User: The target is the NlpC/P60 domain of RipB, a peptidoglycan endopeptidase from Mycobacterium tuberculosis. The site mixes greasy side chains with charges and exposed backbone, so how can a nanobody cover the former while satisfying the polar groups?

Target: RQAVEYVIRRAGSQMGVPYSWGGGSLQGPSKGVDSGANTVGFDCSGLVRYAFAGVGVLIPRFSGDQYNAGRHVPPAEAKRGDLIFYGPGGGQHVTLYLGNGQMLEASGSAGKVTVSPVRKAGMTPFVTRIIEY

Starting nanobody: EVQLLESGGGEVQPGGSLRLSCAASGFTSGIDGMSWYRQAPGKQREWVSTIISDGETVYAESVKGRFTISRDNAKNTLYLQMSSLRAEDTAVYYCATLRKRTGPGPGVLTPDYWGQGTLVTVKP

This is the structural model for those sequences.
């Protein structure tokens, strides 16, 4: 339980950090690639990878791989710390569920790390639970 | 099979420094990273730090800023430079290799092989 709350705090410490395509290292925001090459920040999967690394849990770099890196749980059973995915196979986007219908994400549309209401459109059939508690 | 041998442990005063080493031998292909863990008497083993194959590092909050993980690929040796040591750092320190779990889809890097441990004692 404490590990999950630390993951959430670690991701939350990055609120307002710019979105950067390909951005994010295990230690913090970084320059991305292509359109993100001049921006120090996170992309969606880089943010959650950074967050879990803080408790010694190393998830894959790309969102589609992250979708399959833990237990698939029905969205109705989602709880704090679960990863919410979008697009086929989870390949388009990933967020960190905060509970109460809210999620933390590096949002390309918002241009930054932010908290958003959970979006249903395009969501994968399951959320992914990385840390069991 | 990989064999891991830790060394460099010992007694030290508070505020002191030690450098731990972990020599890896055997089949080292397929290693995706290496980590340090520690276990104090009567406590569960806790994660300390990880270095992955691309050189990125990450630290537990309790040691961040005081410990530095590094690796010498030519010697197949993992290091942990410890400074500003405190009584709560007293533990047996273990190194571990990490690999992706086998099976469909990519997975989380998990400990695969472990060393025997080296004792670090920070005197009161």

Expert: Each step tests changes against the best design so far, the reference. All structures and binding effects are computed, not measured, and may be mistaken. Numbering runs sequentially along each chain, without an antibody scheme.

User: With Thr50 to Gln, Glu56 to Ile and Val58 to Phe in CDR2, does the nanobody bind more tightly?

Expert: No, far less tightly, by prediction. Originally, Glu56 forms a salt bridge with target Arg49, Val58 rests against target Leu26 and Ala53, and Thr50 grazes target Leu58. The variant has no reliable placement, and no single change can be blamed.

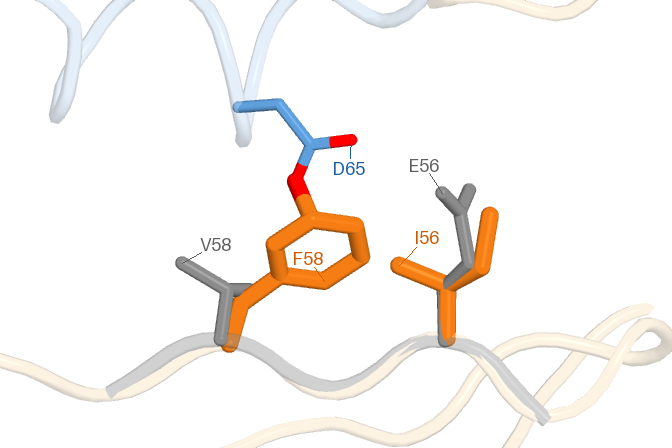
Val58 to Phe and Glu56 to Ile, with old side chains gray, new ones orange and target Asp65 blue. Dashes in these pictures mark polar contacts in a single prediction; only those that persist from model to model count as bonds in the text.

User: How is binding affected by Glu56 to Trp, Val58 to Tyr and, in CDR3, Pro106 to Arg?

Expert: Very negatively, in the model. The salt-bridging acid goes again, as does the proline lying against target Asp65, and the new arrangement is uncertain.

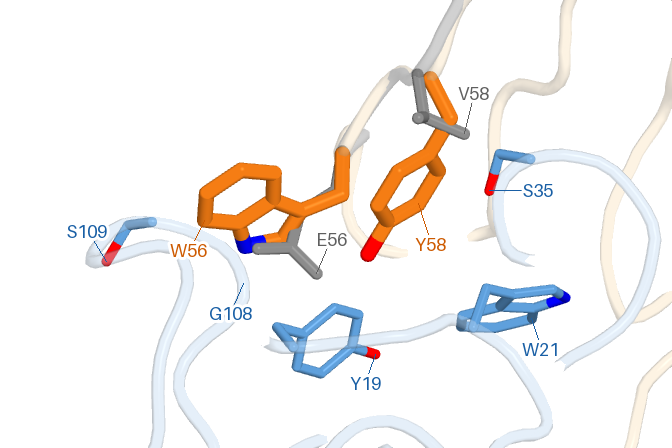
Val58 to Tyr and Glu56 to Trp, with target Tyr19, Trp21 and Ser35.

User: Does Glu56 to Asn alone make the binder less effective?

Expert: Yes, it is predicted to be far less effective, with no dependable pose. Asparagine is shorter and neutral, suggesting that glutamate's reach or charge matters beside target Leu26 and Arg49.

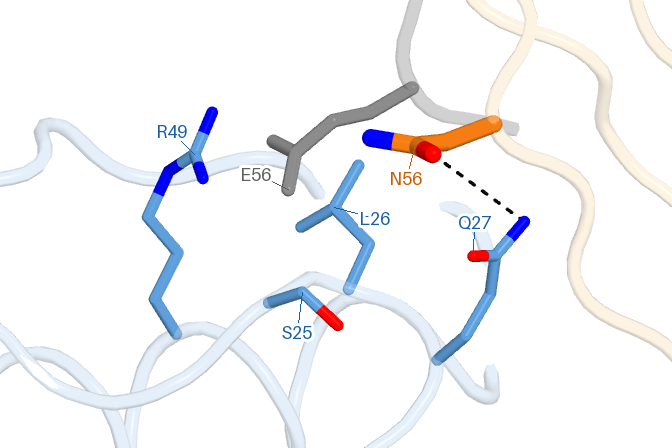
Glu56 to Asn, with target Leu26 and Arg49.

User: With Glu56 to Thr, Tyr59 to His and Leu109 to Ile, would binding stay the same?

Expert: No, it is expected to fall sharply. In the reference, Tyr59 skims the target, while Leu109 pairs backbones with target Leu58. The new contacts are unclear, though losing Glu56 may be explanation enough.

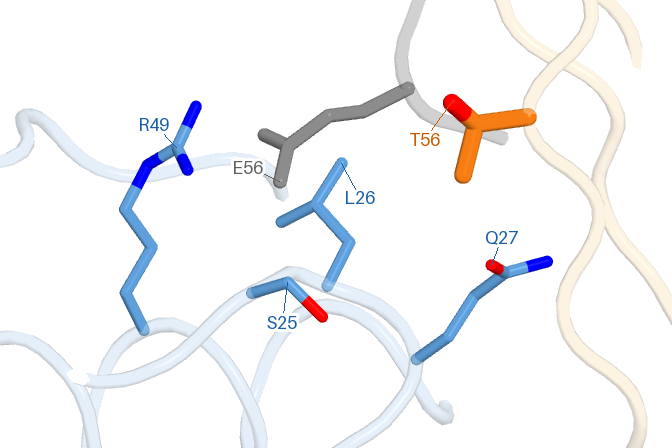
Glu56 to Thr, with target Leu26 and Arg49.

User: Does Ile52 to Phe, in CDR2, tighten binding?

Expert: No, predicted binding is much weaker. Ile52 sits against target Leu26, and a rigid ring may not fit there, although the variant cannot be placed confidently.

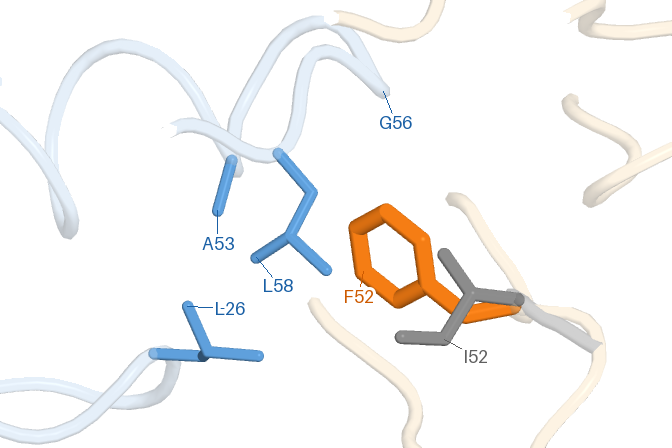
Ile52 to Phe, with target Leu26, Ala53 and Leu58.

User: What does Thr50 to Phe do to binding?

Expert: It greatly weakens modelled binding. Threonine only brushes target Leu58, yet phenylalanine leaves no convincing pose. A light contact apparently need not mean room for a ring.

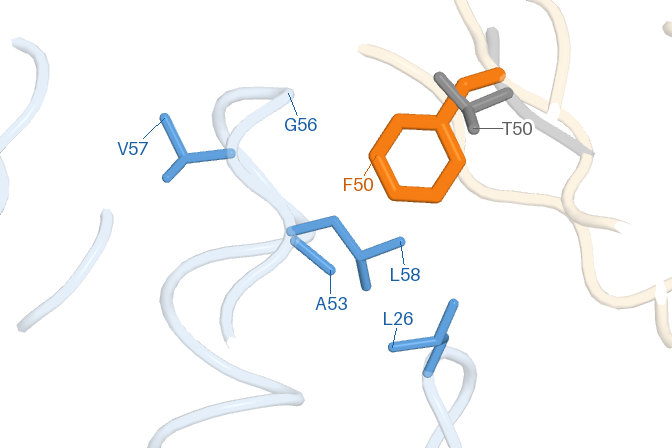
Thr50 to Phe, with target Leu26 and Leu58.

User: Does Pro106 to His make the binder less effective?

Expert: No, far more effective, by prediction, and this becomes the reference. Packing against target Asp65 gives way to a hydrogen bond between the backbones of His106 and target Asn68. Proline lacks a backbone NH and restricts loop shape, so its removal may matter more than histidine's ring.

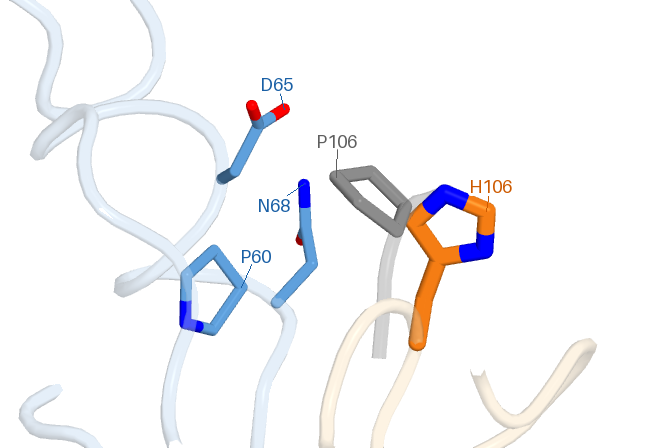
Pro106 to His, with target Pro60, Asp65 and Asn68.

User: Would binding stay the same with Gly30 to Ser, Gly105 to Arg and His106 to Arg?

Expert: Yes, predicted binding is about the same, so the reference stays. Arg106 keeps the backbone bond. Where Gly105 made only glancing contact, Arg105 lies against target Ala69 and hydrogen-bonds to the backbone of target Ile130. Binder Val108 loses its packing with target Ile59, perhaps offsetting that. Position 30, in CDR1, makes no lasting contact.

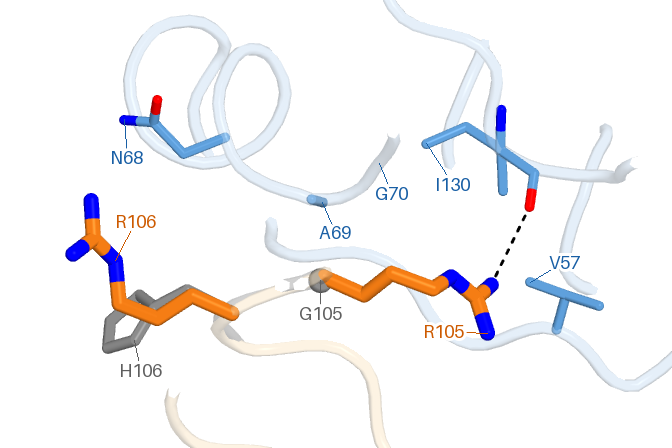
Gly105 to Arg and His106 to Arg, with target Asn68, Ala69 and Ile130.

User: Do Thr102 to Gly, Gly105 to Ser and His106 to Arg give tighter binding?

Expert: Yes, tighter in the model, and all three enter the reference. Ser105 nestles against target Gly70 and hydrogen-bonds to its backbone, while Arg106 adds packing to its bond with target Asn68. Position 102 has no steady contact either way. The added contacts plausibly help, but no change is isolated.

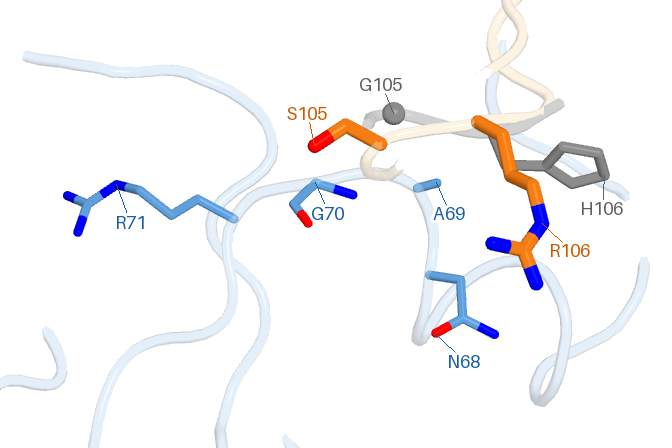
His106 to Arg and Gly105 to Ser, with target Asn68 and Gly70.

User: How does Ile52 to Trp affect binding?

Expert: The predicted effect is strongly negative. Ile52 now touches both Leu26 and Leu58 of the target. Tryptophan, like phenylalanine, gives no trustworthy pose, suggesting a poor fit for aromatics.

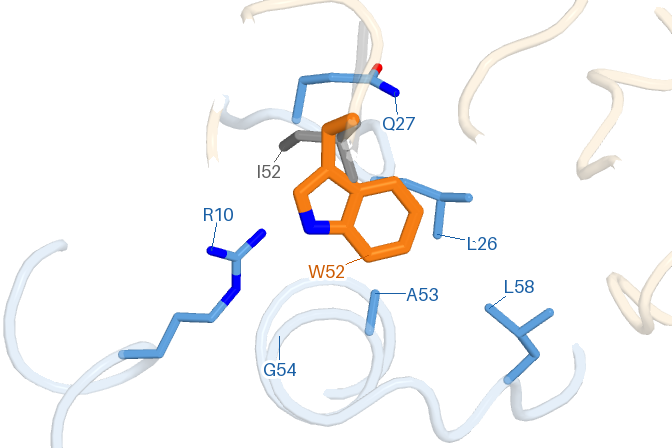
Ile52 to Trp, with target Leu26 and Leu58.

User: Do Ile52 to Asn, Tyr59 to Ser and Val108 to Tyr impair binding?

Expert: Yes, severely, by prediction. A polar amide replaces the isoleucine against the target's leucines, and a large ring replaces the valine on target Ala69. Either could hurt, but the complex is too uncertain to tell.

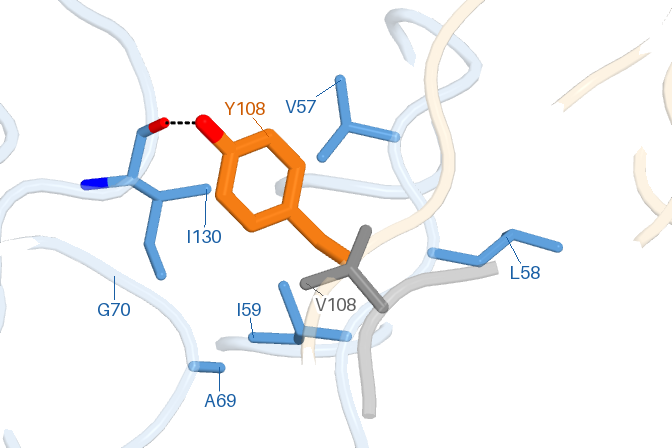
Val108 to Tyr, with target Leu58, Ile59 and Ala69.

User: Would binding hold steady with Ile52 to Phe, Thr57 to Leu and Arg106 to Ser?

Expert: No, computed binding drops steeply, with no settled pose. Phe52 is already unfavorable alone. Thr57 also hydrogen-bonds to target Gln27 through both backbone and side chain, and leucine lacks its hydroxyl. The effect of Ser106 cannot be separated.

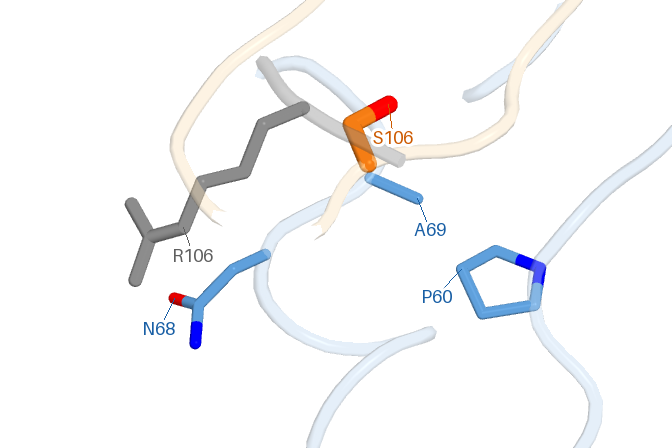
Arg106 to Ser, with target Pro60, Asn68 and Ala69.

User: Is binding tighter with Gly30 to Ser, Arg101 to Ser and Ser105 to Arg?

Expert: No, it is predicted to be about as tight, and the reference stands. Position 105 trades target Gly70 for Ala69 and Ile130, while binder Pro104 gains a backbone bond to that glycine. Losses elsewhere include binder Glu61's hydrogen bond to target Tyr6, though binder Lys64 also escapes the like charge of target Arg10. These shifts may cancel. Positions 30 and 101 have no stable contacts.

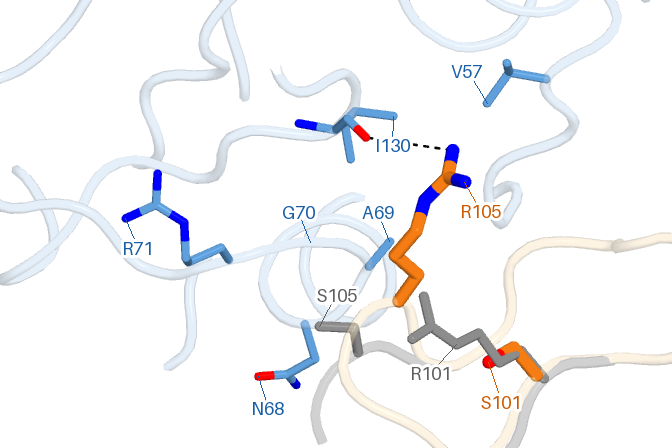
Ser105 to Arg and Arg101 to Ser, with target Ala69, Gly70 and Ile130.

User: How does binding respond to Ile52 to Leu, Pro104 to Lys and Gly107 to Met?

Expert: Very poorly, in the model, and the pose is doubtful. Leucine alters the branching against the target's leucines. Pro104 and Gly107 hardly meet the target but may shape CDR3, so the cause remains open.

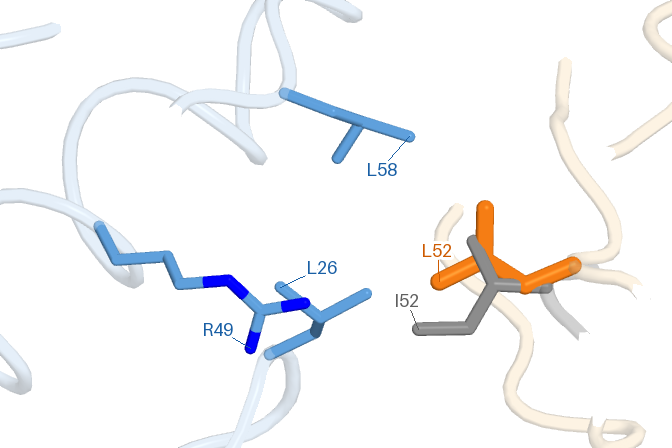
Ile52 to Leu, with target Leu26, Arg49 and Leu58.

User: Is the binder less effective with Thr50 to Trp, Glu56 to Tyr and Thr57 to Gln?

Expert: Yes, expected binding is far weaker, without a credible placement. Here the reference's Glu56 touches target Ser25, bonds to the backbone of target Leu26 and pairs with target Arg49. Disturbing that network while enlarging positions 50 and 57 probably spoils CDR2's fit.

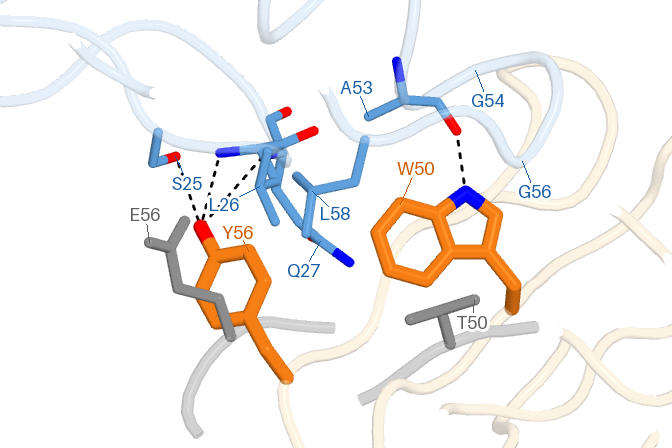
Glu56 to Tyr and Thr50 to Trp, with target Ser25, Leu26 and Leu58.

User: If Thr28 to Ile, Arg101 to Ser and Ser105 to Arg were the only differences, would binding remain the same?

Expert: No, it is predicted to rise slightly, making this the reference. The contacts do not explain why: Arg105 only skims the target where serine had a hydrogen bond, Arg106 loses its packing with target Asn68, and positions 28 and 101 make no steady contact.

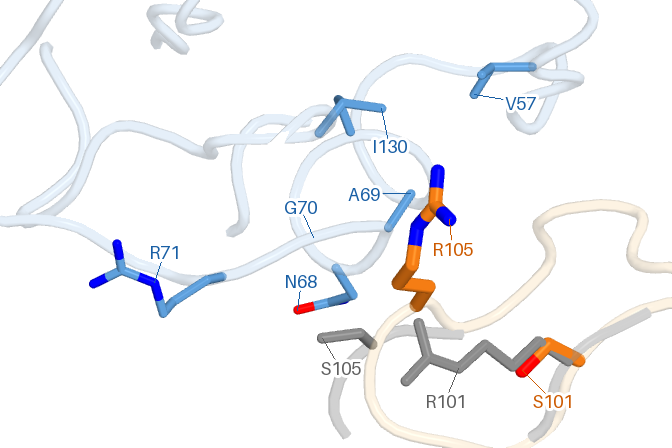
Ser105 to Arg and Arg101 to Ser, with target Asn68, Gly70 and Ile130.

User: Does the Gly107 to Ile variant bind more tightly?

Expert: No, far less tightly, by prediction. Isoleucine packs against target Pro60, Asn68 and Ala69 where glycine made little contact, and Arg105 gains a salt bridge to target Asp65. However, Arg106 and Glu56 lose their hydrogen bonds to the target backbone, which may outweigh the gains.

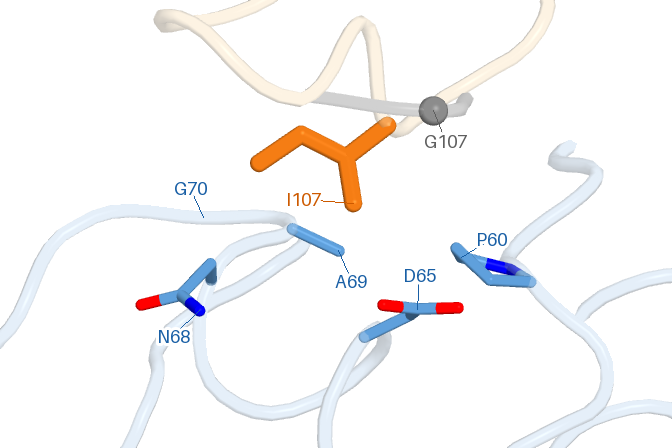
Gly107 to Ile, with target Pro60, Asp65, Asn68 and Ala69.

User: Which design is best overall?

Expert: The one carrying Thr28 to Ile, Arg101 to Ser, Thr102 to Gly, Gly105 to Arg and Pro106 to Arg, which is predicted to bind far better than the start.

Final nanobody: EVQLLESGGGEVQPGGSLRLSCAASGFISGIDGMSWYRQAPGKQREWVSTIISDGETVYAESVKGRFTISRDNAKNTLYLQMSSLRAEDTAVYYCATLRKSGGPRRGVLTPDYWGQGTLVTVKP

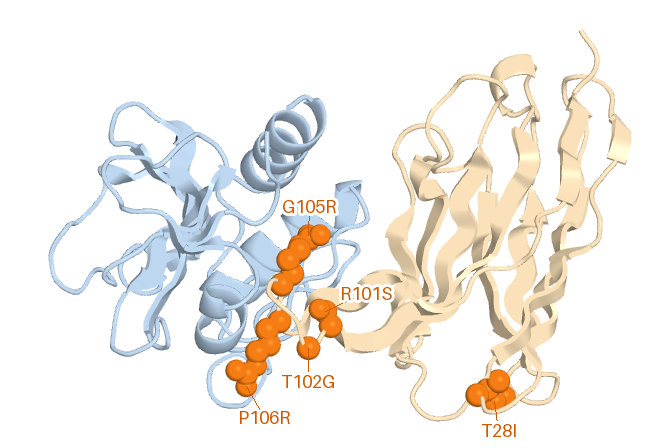
The final complex, with the target pale blue, the binder pale orange and the changed side chains as orange spheres.

User: What does this target want from a binder?

Expert: The predictions favor keeping CDR2 intact: branched, greasy Ile52 and Val58 against target Leu26, Thr57's hydroxyl for target Gln27, and a small Thr50. They also favor Glu56, which bonds to the backbone of target Leu26, although its salt bridge is not among the final contacts. Framework Trp47 covers target Gly54 through Gly56 and Glu61 meets target Tyr6, but neither is tested.

In CDR3, they favor backbone pairing, from Leu109 to target Leu58 and from histidine or arginine at 106 to target Asn68, with compact Val108 on target Ala69. Position 105 is more permissive. They disfavor proline at 106, aromatic rings at 50 or 52, replacing Glu56, and bulk at Gly107 that adds packing at the expense of hydrogen bonds.